# A minibinder on the strands of an inositol polyphosphate 5-phosphatase

The binder covers a surface of the 72 kDa inositol polyphosphate 5-phosphatase where strands rich in valine, leucine and isoleucine run into loops bearing arginine and lysine. The 71-residue minibinder pairs its own strands with them through backbone hydrogen bonds. Every structure and outcome here is a computed prediction, with nothing measured experimentally.

Target sequence: MDRIGVDQILKQDLSSDMSRLLQYDQLSKEMKDGSVFQGFKEAPIQFPPTYKFDVGCDIYDTTTKQRTPSYTDRVLYKSRHKGDIKVVKYTCCSTIKSSDHRPVLGVFQVKVRPGRDKQDAKYITLVRRARAWYLL

Starting binder: MVFVLQFMIYDEGGYEVEVEIEFDDRDRRRRRRRRVVPVRDENRREANDGRNYRIVVRRSGDTLIVEIVLL

Modelled complex:
Amino acid sequence: MDRIGVDQILKQDLSSDMSRLLQYDQLSKEMKDGSVFQGFKEAPIQFPPTYKFDVGCDIYDTTTKQRTPSYTDRVLYKSRHKGDIKVVKYTCCSTIKSSDHRPVLGVFQVKVRPGRDKQDAKYITLVRRARAWYLL
Amino acid sequence: MVFVLQFMIYDEGGYEVEVEIEFDDRDRRRRRRRRVVPVRDENRREANDGRNYRIVVRRSGDTLIVEIVLL
């Protein structure tokens, strides 16, 4: 979807339901295809695209590039035992405008299991990929 | 930017939370950074190396609270 299509959806849809934009989300598609991040989940995105803003204001990129608004900053999670991770919050910080991104906030509750063997341990892994996941 | 969480939890007298940050930066350096954040009872820990993220992990009973800010 191009810039005009995204702008129209954002103008018409005042709710936090981003399903119309997210049907074009390339990361979600590639995760469903099993191409990347197998076994990972993402909480529902209920905030507008967090990139690219003109710095200091609520306007998406007005430069000659006219970048299509996108969800470049994402948090995915995975645990060995289903149900061990509860998502408390997944949102953006719309009041921090010092960057061309809006910050993304994730808050998770993680169940600690008694372990008898270090071989059963799993790692918390943060993977950050710039521009690898095109949205829209 | 995509942050991927994969938690490490085991108990032989302690709990460990490991955060791995991977950047896909083809222009200059591609660095795989692995940061282990020790988690202690009632202690709050931050993992921030001056990059575009902040992670705070603290323990509450049998639960870890993990707060992640992507900047």
């Amino acid at each position: 979807m191009d810039r005009i299509g995204v702008d129209q959806i954002l103008k018409q849809d005042l709710s936090s339901d981003m399903s119309r934009l997210l049907q074009y989300d390339q990361l979600s598609k590639e995760m469903k295809d099993g191409s990347v991040f197998q076994g990972f989940k993402e909480a529902p995105i209920q905030f507008p695209p967090t990139y690219k803003f003109d710095v200091g204001c609520d306007i998406y990129d007005t430069t000659t590039k006219q970048r299509t608004p996108s969800y470049t900053d994402r948090v995915l999670y995975k645990s060995r035992h289903k149900g061990d991770i509860k998502v408390v919050k997944y949102t953006c910080c719309s009041t921090i405008k010092s960057s061309d991104h809006r910050p993304v906030l994730g808050v998770f509750q993680v169940k600690v299991r008694p372990g008898r063997d270090k071989q059963d341990a799993k790692y918390i892994t943060l993977v950050r990929r710039a521009r690898a996941w095109y949205l829209l | 930017m995509v942050f991927v969480l994969q938690f490490m939890i085991y108990d032989e007298g302690g709990y460990e939370v490991e955060v791995e940050i991977e950047f896909d930066d083809r222009d200059r350096r591609r660095r795989r950074r692995r940061r282990v954040v020790p988690v202690r009872d009632e202690n709050r820990r931050e993992a921030n190396d001056g990059r575009n993220y902040r992670i705070v992990v603290r323990r509450s009973g049998d639960t870890l609270i993990v707060e992640i800010v992507l900047l």

Each step makes substitutions in the reference, meaning the best binder so far, and is compared with it. The residues they contact belong to the target.

## The chain ends and the target's strands

Step 1 changes leucine 70 to valine and leucine 71 to tyrosine. Leu70 lies against target Asp73, Arg74, Val75 and Val104, and Leu71 against Pro103. The ranking is essentially unchanged, so the starting design remains the reference. Val70 touches Asp73 and Leu126, while Tyr71 keeps Pro103 and adds a backbone hydrogen bond to Arg128. Gains and losses may balance.

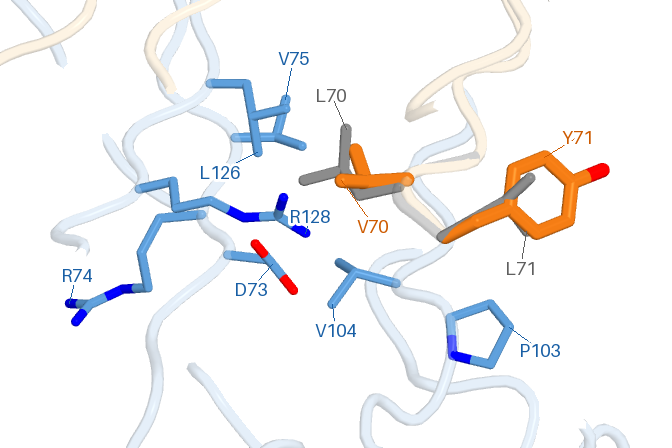
Leucine 70 to valine and leucine 71 to tyrosine, with old side chains gray, new ones orange, and target residues including Asp73, Pro103 and Leu126 blue. Only one of the repeated predictions is pictured each time, with dashes for its possible hydrogen bonds; only those that persist from model to model count as bonds in the text.

Step 2 changes valine 2 to glutamate and isoleucine 68 to valine. Val2 touches target Leu27, Phe37, Arg74 and Leu76, and Ile68 touches Val75 and Phe108. The modelled interface improves, and both substitutions enter the reference. Glu2 forms a salt bridge with Arg129, while Val68 sits among Val75, Gly106, Ile124 and Leu126. Charge pairing, a better hydrophobic fit or both could be responsible.

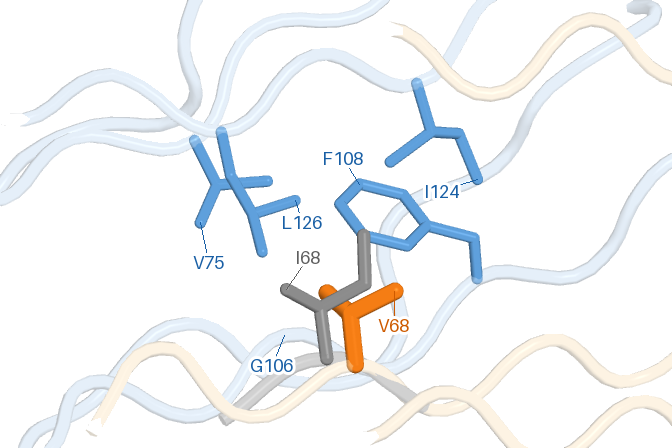
Isoleucine 68 to valine, among target Val75, Gly106, Phe108, Ile124 and Leu126.

## The first strand and its surroundings

Step 3 changes tyrosine 10 to leucine and glutamate 12 to phenylalanine. Tyr10 rests on target Asp117, Lys118 and Ala121, whereas Glu12 has no lasting partner. Predicted binding holds level, and the reference stays. Leu10 gives up Asp117 and Phe12 reaches Arg116, an exchange of loop contacts that apparently brings no net benefit.

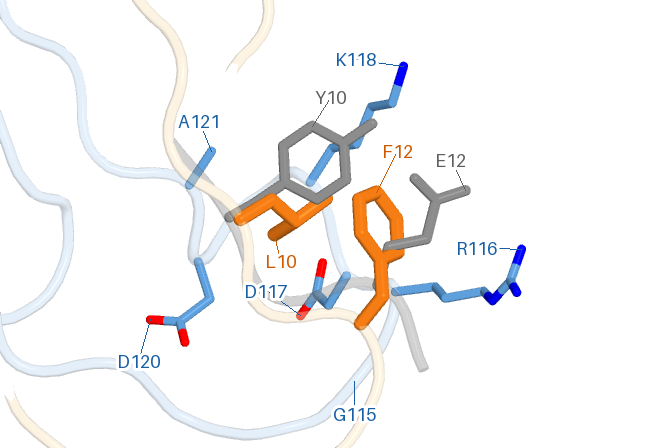
Tyrosine 10 to leucine and glutamate 12 to phenylalanine, beside target Arg116, Asp117, Lys118 and Ala121.

Step 4 changes methionine 8 to threonine and glutamate 12 to asparagine. Met8 touches target Ala121 and Tyr123, and Glu12 again has no consistent contact. The modelled interaction gets much stronger, and both substitutions are carried forward. Thr8 keeps only Tyr123 and Asn12 finds no partner, but binder Val17 now meets target Val112, and binder Glu20 forms a salt bridge with Lys118. Threonine favors strands and may help settle this region, although the two substitutions cannot be credited separately.

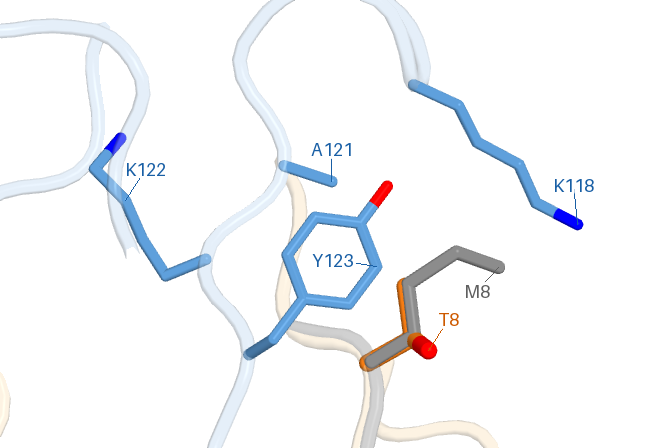
Methionine 8 to threonine, near target Lys118, Ala121, Lys122 and Tyr123.

Step 5 changes valine 4 to isoleucine and leucine 5 to valine. Val4 contacts target Phe37, and Leu5 contacts Leu126. The design ranks worse and is set aside. Ile4 still meets Phe37, but Val5 retains only its backbone bond to Leu126. Valine is probably too short here, even though binder Tyr53 gains contact with that leucine.

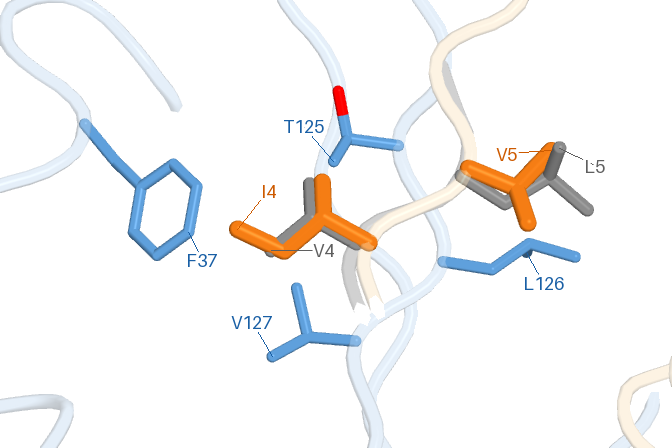
Valine 4 to isoleucine and leucine 5 to valine, with target Phe37 and Leu126.

Step 6 pairs leucine 5 to valine with leucine 70 to isoleucine. Both leucines touch target Leu126, and Leu70 also touches Asp73. The pair is predicted to weaken binding. Val5 again loses its side-chain contact, while Ile70 adds Arg74 and Val75. Binder Glu20 also loses its salt bridge, and the losses seem to outweigh the additions.

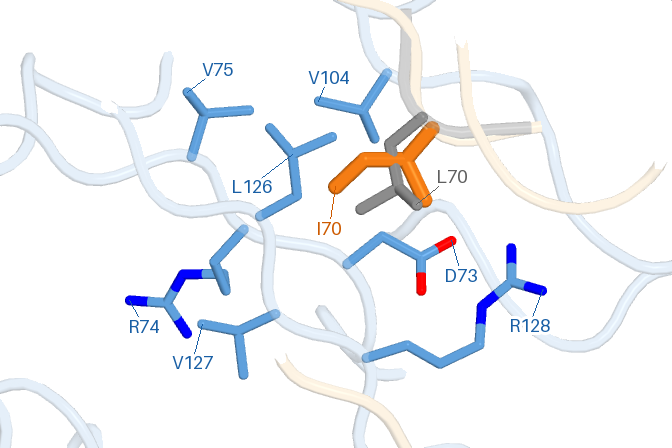
Leucine 70 to isoleucine, beside target Asp73, Arg74, Val75 and Leu126.

Step 7 combines valine 4 to isoleucine with asparagine 52 to glutamate. Val4 leans on target Phe37, and Asn52 sits in a loop without a regular target partner. The modelled interface deteriorates sharply. Neither position changes partners, although binder Asp11 loses its hydrogen bond to Gly115 and binder Val17 leaves Val112. Local contacts do not explain the drop; Asn52 may support the binder's own shape.

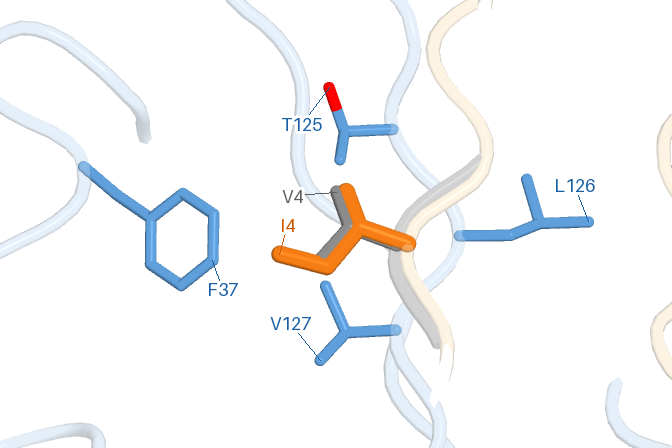
Valine 4 to isoleucine, near target Phe37, Thr125 and Val127.

## The sixth strand and neighboring contacts

Step 8 changes isoleucine 9 to valine and glutamate 67 to threonine. Ile9 pairs its backbone with target Lys122, and Glu67 lies across Val107. The result ranks far worse. Val9 keeps its backbone bond, but Thr67 only grazes Leu105, Gly106 and Val107. Binder Val66 and Val68 lose Val110 and Ile124, respectively, suggesting a looser fit along the sixth strand.

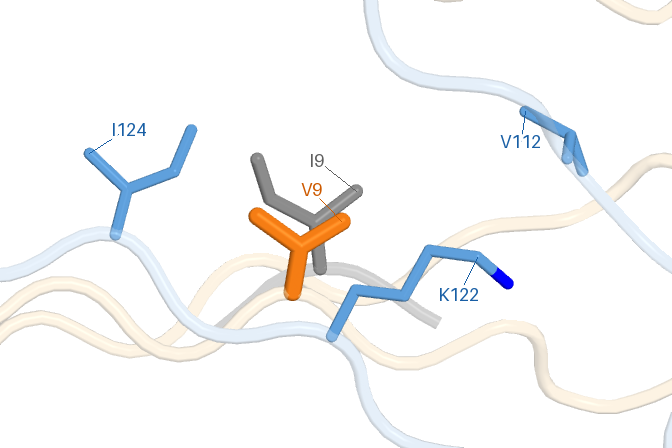
Isoleucine 9 to valine, with target Val112, Lys122 and Ile124.

Step 9 changes glutamate 2 to aspartate and leucine 70 to valine. Glu2 pairs with target Arg129, and Leu70 touches Asp73 and Leu126. The modelled interaction is about as strong as before, so the reference is retained. Asp2 forms salt bridges with Arg129 and Arg131 and hydrogen-bonds to the Ala130 backbone, while Val70 keeps leucine's partners. Both appear to preserve the chemistry that matters.

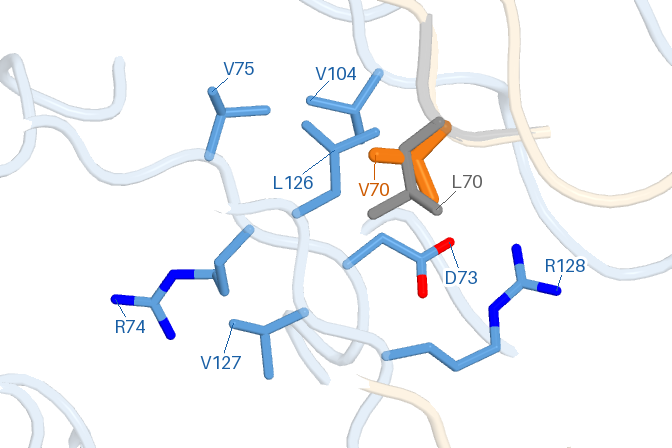
Leucine 70 to valine, near target Asp73, Val104 and Leu126.

Step 10 changes valine 69 to leucine and leucine 70 to isoleucine. Val69 only brushes the target around Pro103 and Leu105, while Leu70 meets Asp73 and Leu126. Together they are predicted to destabilize the complex. Leu69 now rests on Pro103 and Leu105, and Ile70 adds Arg74 and Val75. However, hydrogen bonds from binder Gln6 to Thr125 and binder Asp11 to Gly115 disappear, so the local gain may disturb the fit elsewhere.

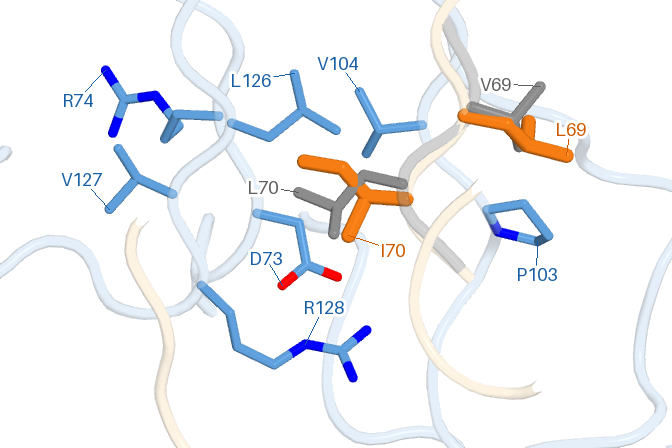
Valine 69 to leucine and leucine 70 to isoleucine, with target Asp73, Arg74, Pro103 and Leu126.

Step 11 changes leucine 5 to glutamate and isoleucine 65 to leucine. Leu5 touches target Leu126, and Ile65 touches Gln109. The modelled interaction gets weaker. Glu5 keeps only the backbone bond, and Leu65 switches to Val107. A carboxylate is a poor partner for leucine, though lost contact with Gln109 may also contribute.

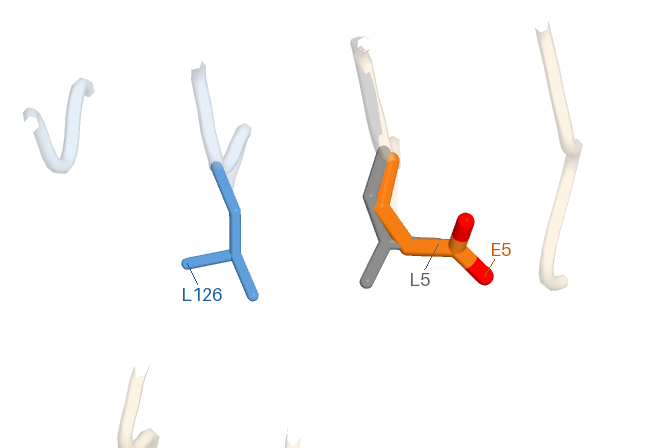
Leucine 5 to glutamate, next to target Leu126.

## The target's flanking loops

Step 12 changes valine 17 to tyrosine and leucine 71 to glutamine. Val17 contacts target Val112, while Leu71 touches Pro103 and bonds through its backbone to Arg128. The pair is predicted to weaken binding greatly. Both new residues keep those partners, so the contacts offer no explanation. Tyrosine's bulk and glutamine's polarity are possible causes.

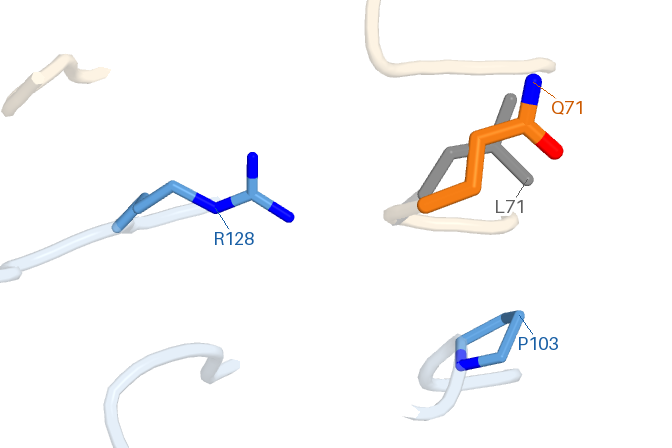
Leucine 71 to glutamine, with target Pro103 and Arg128.

Step 13 changes glutamate 2 to threonine and leucine 70 to isoleucine. Glu2 holds the salt bridge to target Arg129, and Leu70 lies against Asp73 and Leu126. The modelled interface deteriorates. Thr2 still touches Arg129 but cannot pair with its charge, a plausible cost. Ile70 again adds Arg74 and Val75 as distant loop contacts rearrange, and it may share the responsibility.

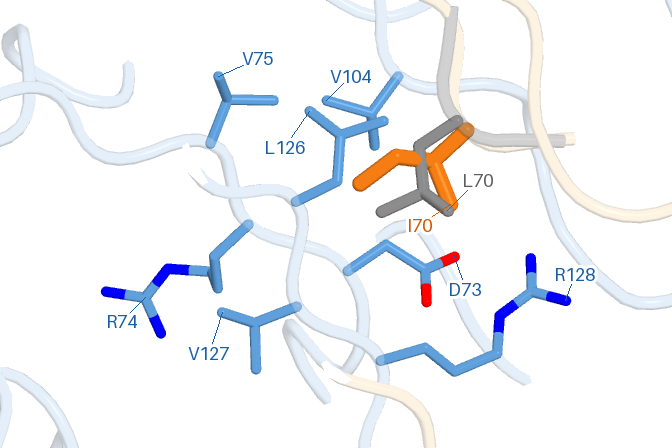
Leucine 70 to isoleucine, among target Asp73, Arg74, Val75 and Val104.

Step 14 changes tyrosine 10 to tryptophan and glutamate 67 to phenylalanine. Tyr10 meets target Asp117, Lys118 and Ala121, and Glu67 meets Val107. This design ranks much worse. Trp10 loses Asp117, Phe67 stays on Val107, and binder Val17 and Glu20 release Val112 and Lys118. Because Asp117 is also lost in step 3 without a net penalty, tryptophan's size or the removal of glutamate seems a likelier cause.

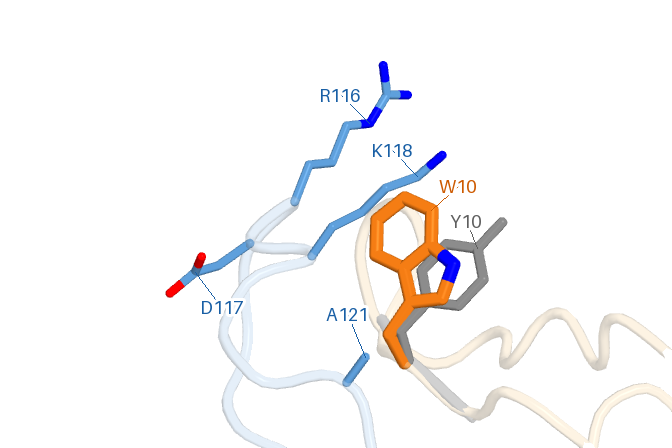
Tyrosine 10 to tryptophan, beside target Arg116, Asp117, Lys118 and Ala121.

## Around target Ile124, Leu126 and Arg128

Step 15 pairs valine 66 to glutamine with glutamate 67 to phenylalanine. Val66 sits against target Val110 and Ile124, and Glu67 against Val107. The modelled interaction gets far weaker. Gln66 loses Val110 while keeping Ile124 and its backbone bond to Phe108, and Phe67 retains Val107. An amide probably suits this hydrophobic patch poorly, but its effect is not isolated.

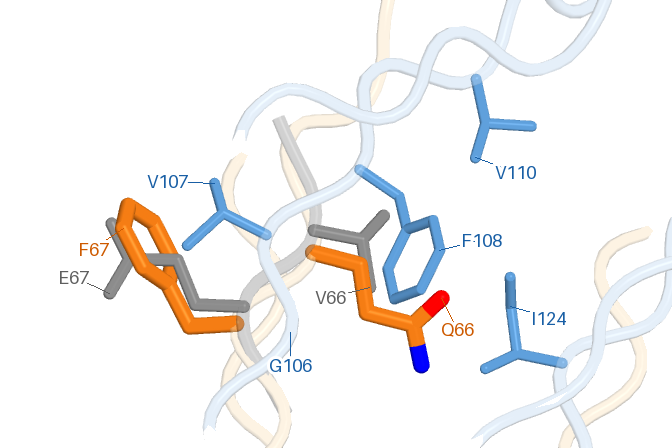
Valine 66 to glutamine and glutamate 67 to phenylalanine, with target Val107, Phe108, Val110 and Ile124.

Step 16 changes phenylalanine 3 to tyrosine and glutamate 67 to valine. Phe3 lies along target Arg128, and Glu67 touches Val107. The substitutions are predicted to destabilize the complex markedly. Both contacts survive and Tyr3 adds a hydrogen bond to Arg128, leaving the drop unexplained by contacts. Replacement of Glu67, shared with steps 8, 14 and 15, is the leading suspect.

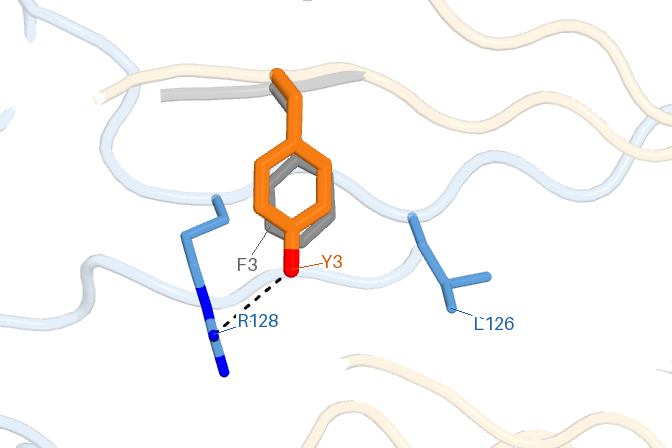
Phenylalanine 3 to tyrosine, near target Leu126 and Arg128.

Step 17 changes leucine 5 to alanine and phenylalanine 7 to valine. Both original side chains touch target Leu126, and Phe7 also covers Ile124. The design ranks worse. Ala5 and Val7 keep their backbone bonds but lose those side-chain contacts, suggesting that strand pairing does not make up for missing hydrophobic bulk.

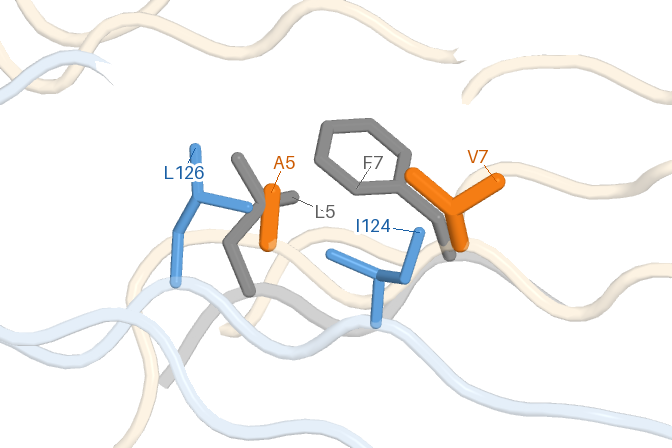
Leucine 5 to alanine and phenylalanine 7 to valine, with target Ile124 and Leu126.

Step 18 changes phenylalanine 3 to glutamate and leucine 70 to isoleucine. Phe3 rests on target Arg128, and Leu70 on Asp73 and Leu126. The modelled interface deteriorates severely. Glu3 keeps its backbone bond but neither lies against Arg128 nor forms a salt bridge with it, while Ile70 spreads onto Arg74, Val75 and Val104. This arginine may prefer a flat ring to an opposite charge, although Ile70 confounds the comparison.

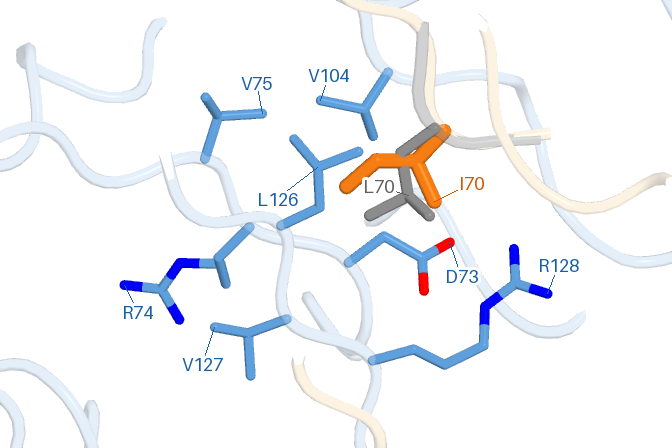
Leucine 70 to isoleucine, near target Arg74, Val75, Val104 and Leu126.

## The interface as a whole

The best design comes from step 4 and carries valine 2 to glutamate, methionine 8 to threonine, glutamate 12 to asparagine and isoleucine 68 to valine. It ranks far better than the start, and its interface is predicted with confidence.

Final binder: MEFVLQFTIYDNGGYEVEVEIEFDDRDRRRRRRRRVVPVRDENRREANDGRNYRIVVRRSGDTLIVEVVLL

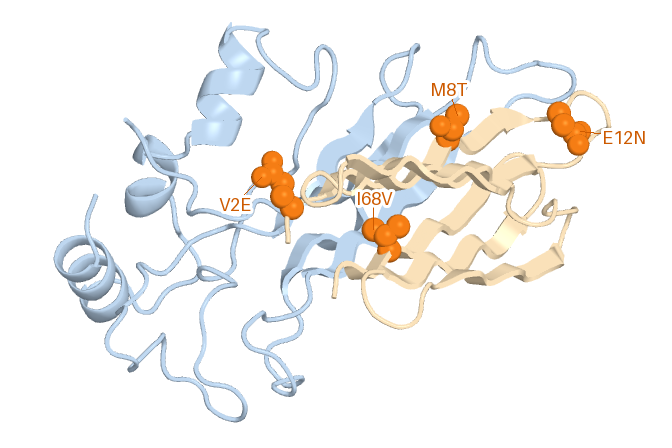
The whole final complex, with the target pale blue, the binder pale orange and side chains that differ from the start as orange spheres.

The predictions favor a binder anchored by strand pairing: binder positions 3, 5, 7 and 9 bond to the target backbone from Arg128 to Lys122, and positions 62, 64, 66, 68 and 70 from Val112 to Val104. Hydrophobic binder side chains (Leu5, Phe7, Val66, Val68 and leucine or valine at 70) cover target Ile124 and Leu126. Around them, the favored pattern is an acid at position 2 facing target Arg129, phenylalanine at 3 against Arg128, glutamate at 67, and Thr8 together with Asn12.

The predictions argue against short or charged side chains at binder position 5, isoleucine at 70 and replacing Glu67. With less evidence, they also disfavor isoleucine at 4, a smaller residue at 7, bulk at 17, glutamate at 52 and glutamine at 66 or 71. Because the substitutions all come in pairs, each preference is an inference. Extra local contacts are not enough on their own, and the favored design also keeps binder Asp11, Val17 and Glu20 engaged with the target loop from Val112 to Lys118.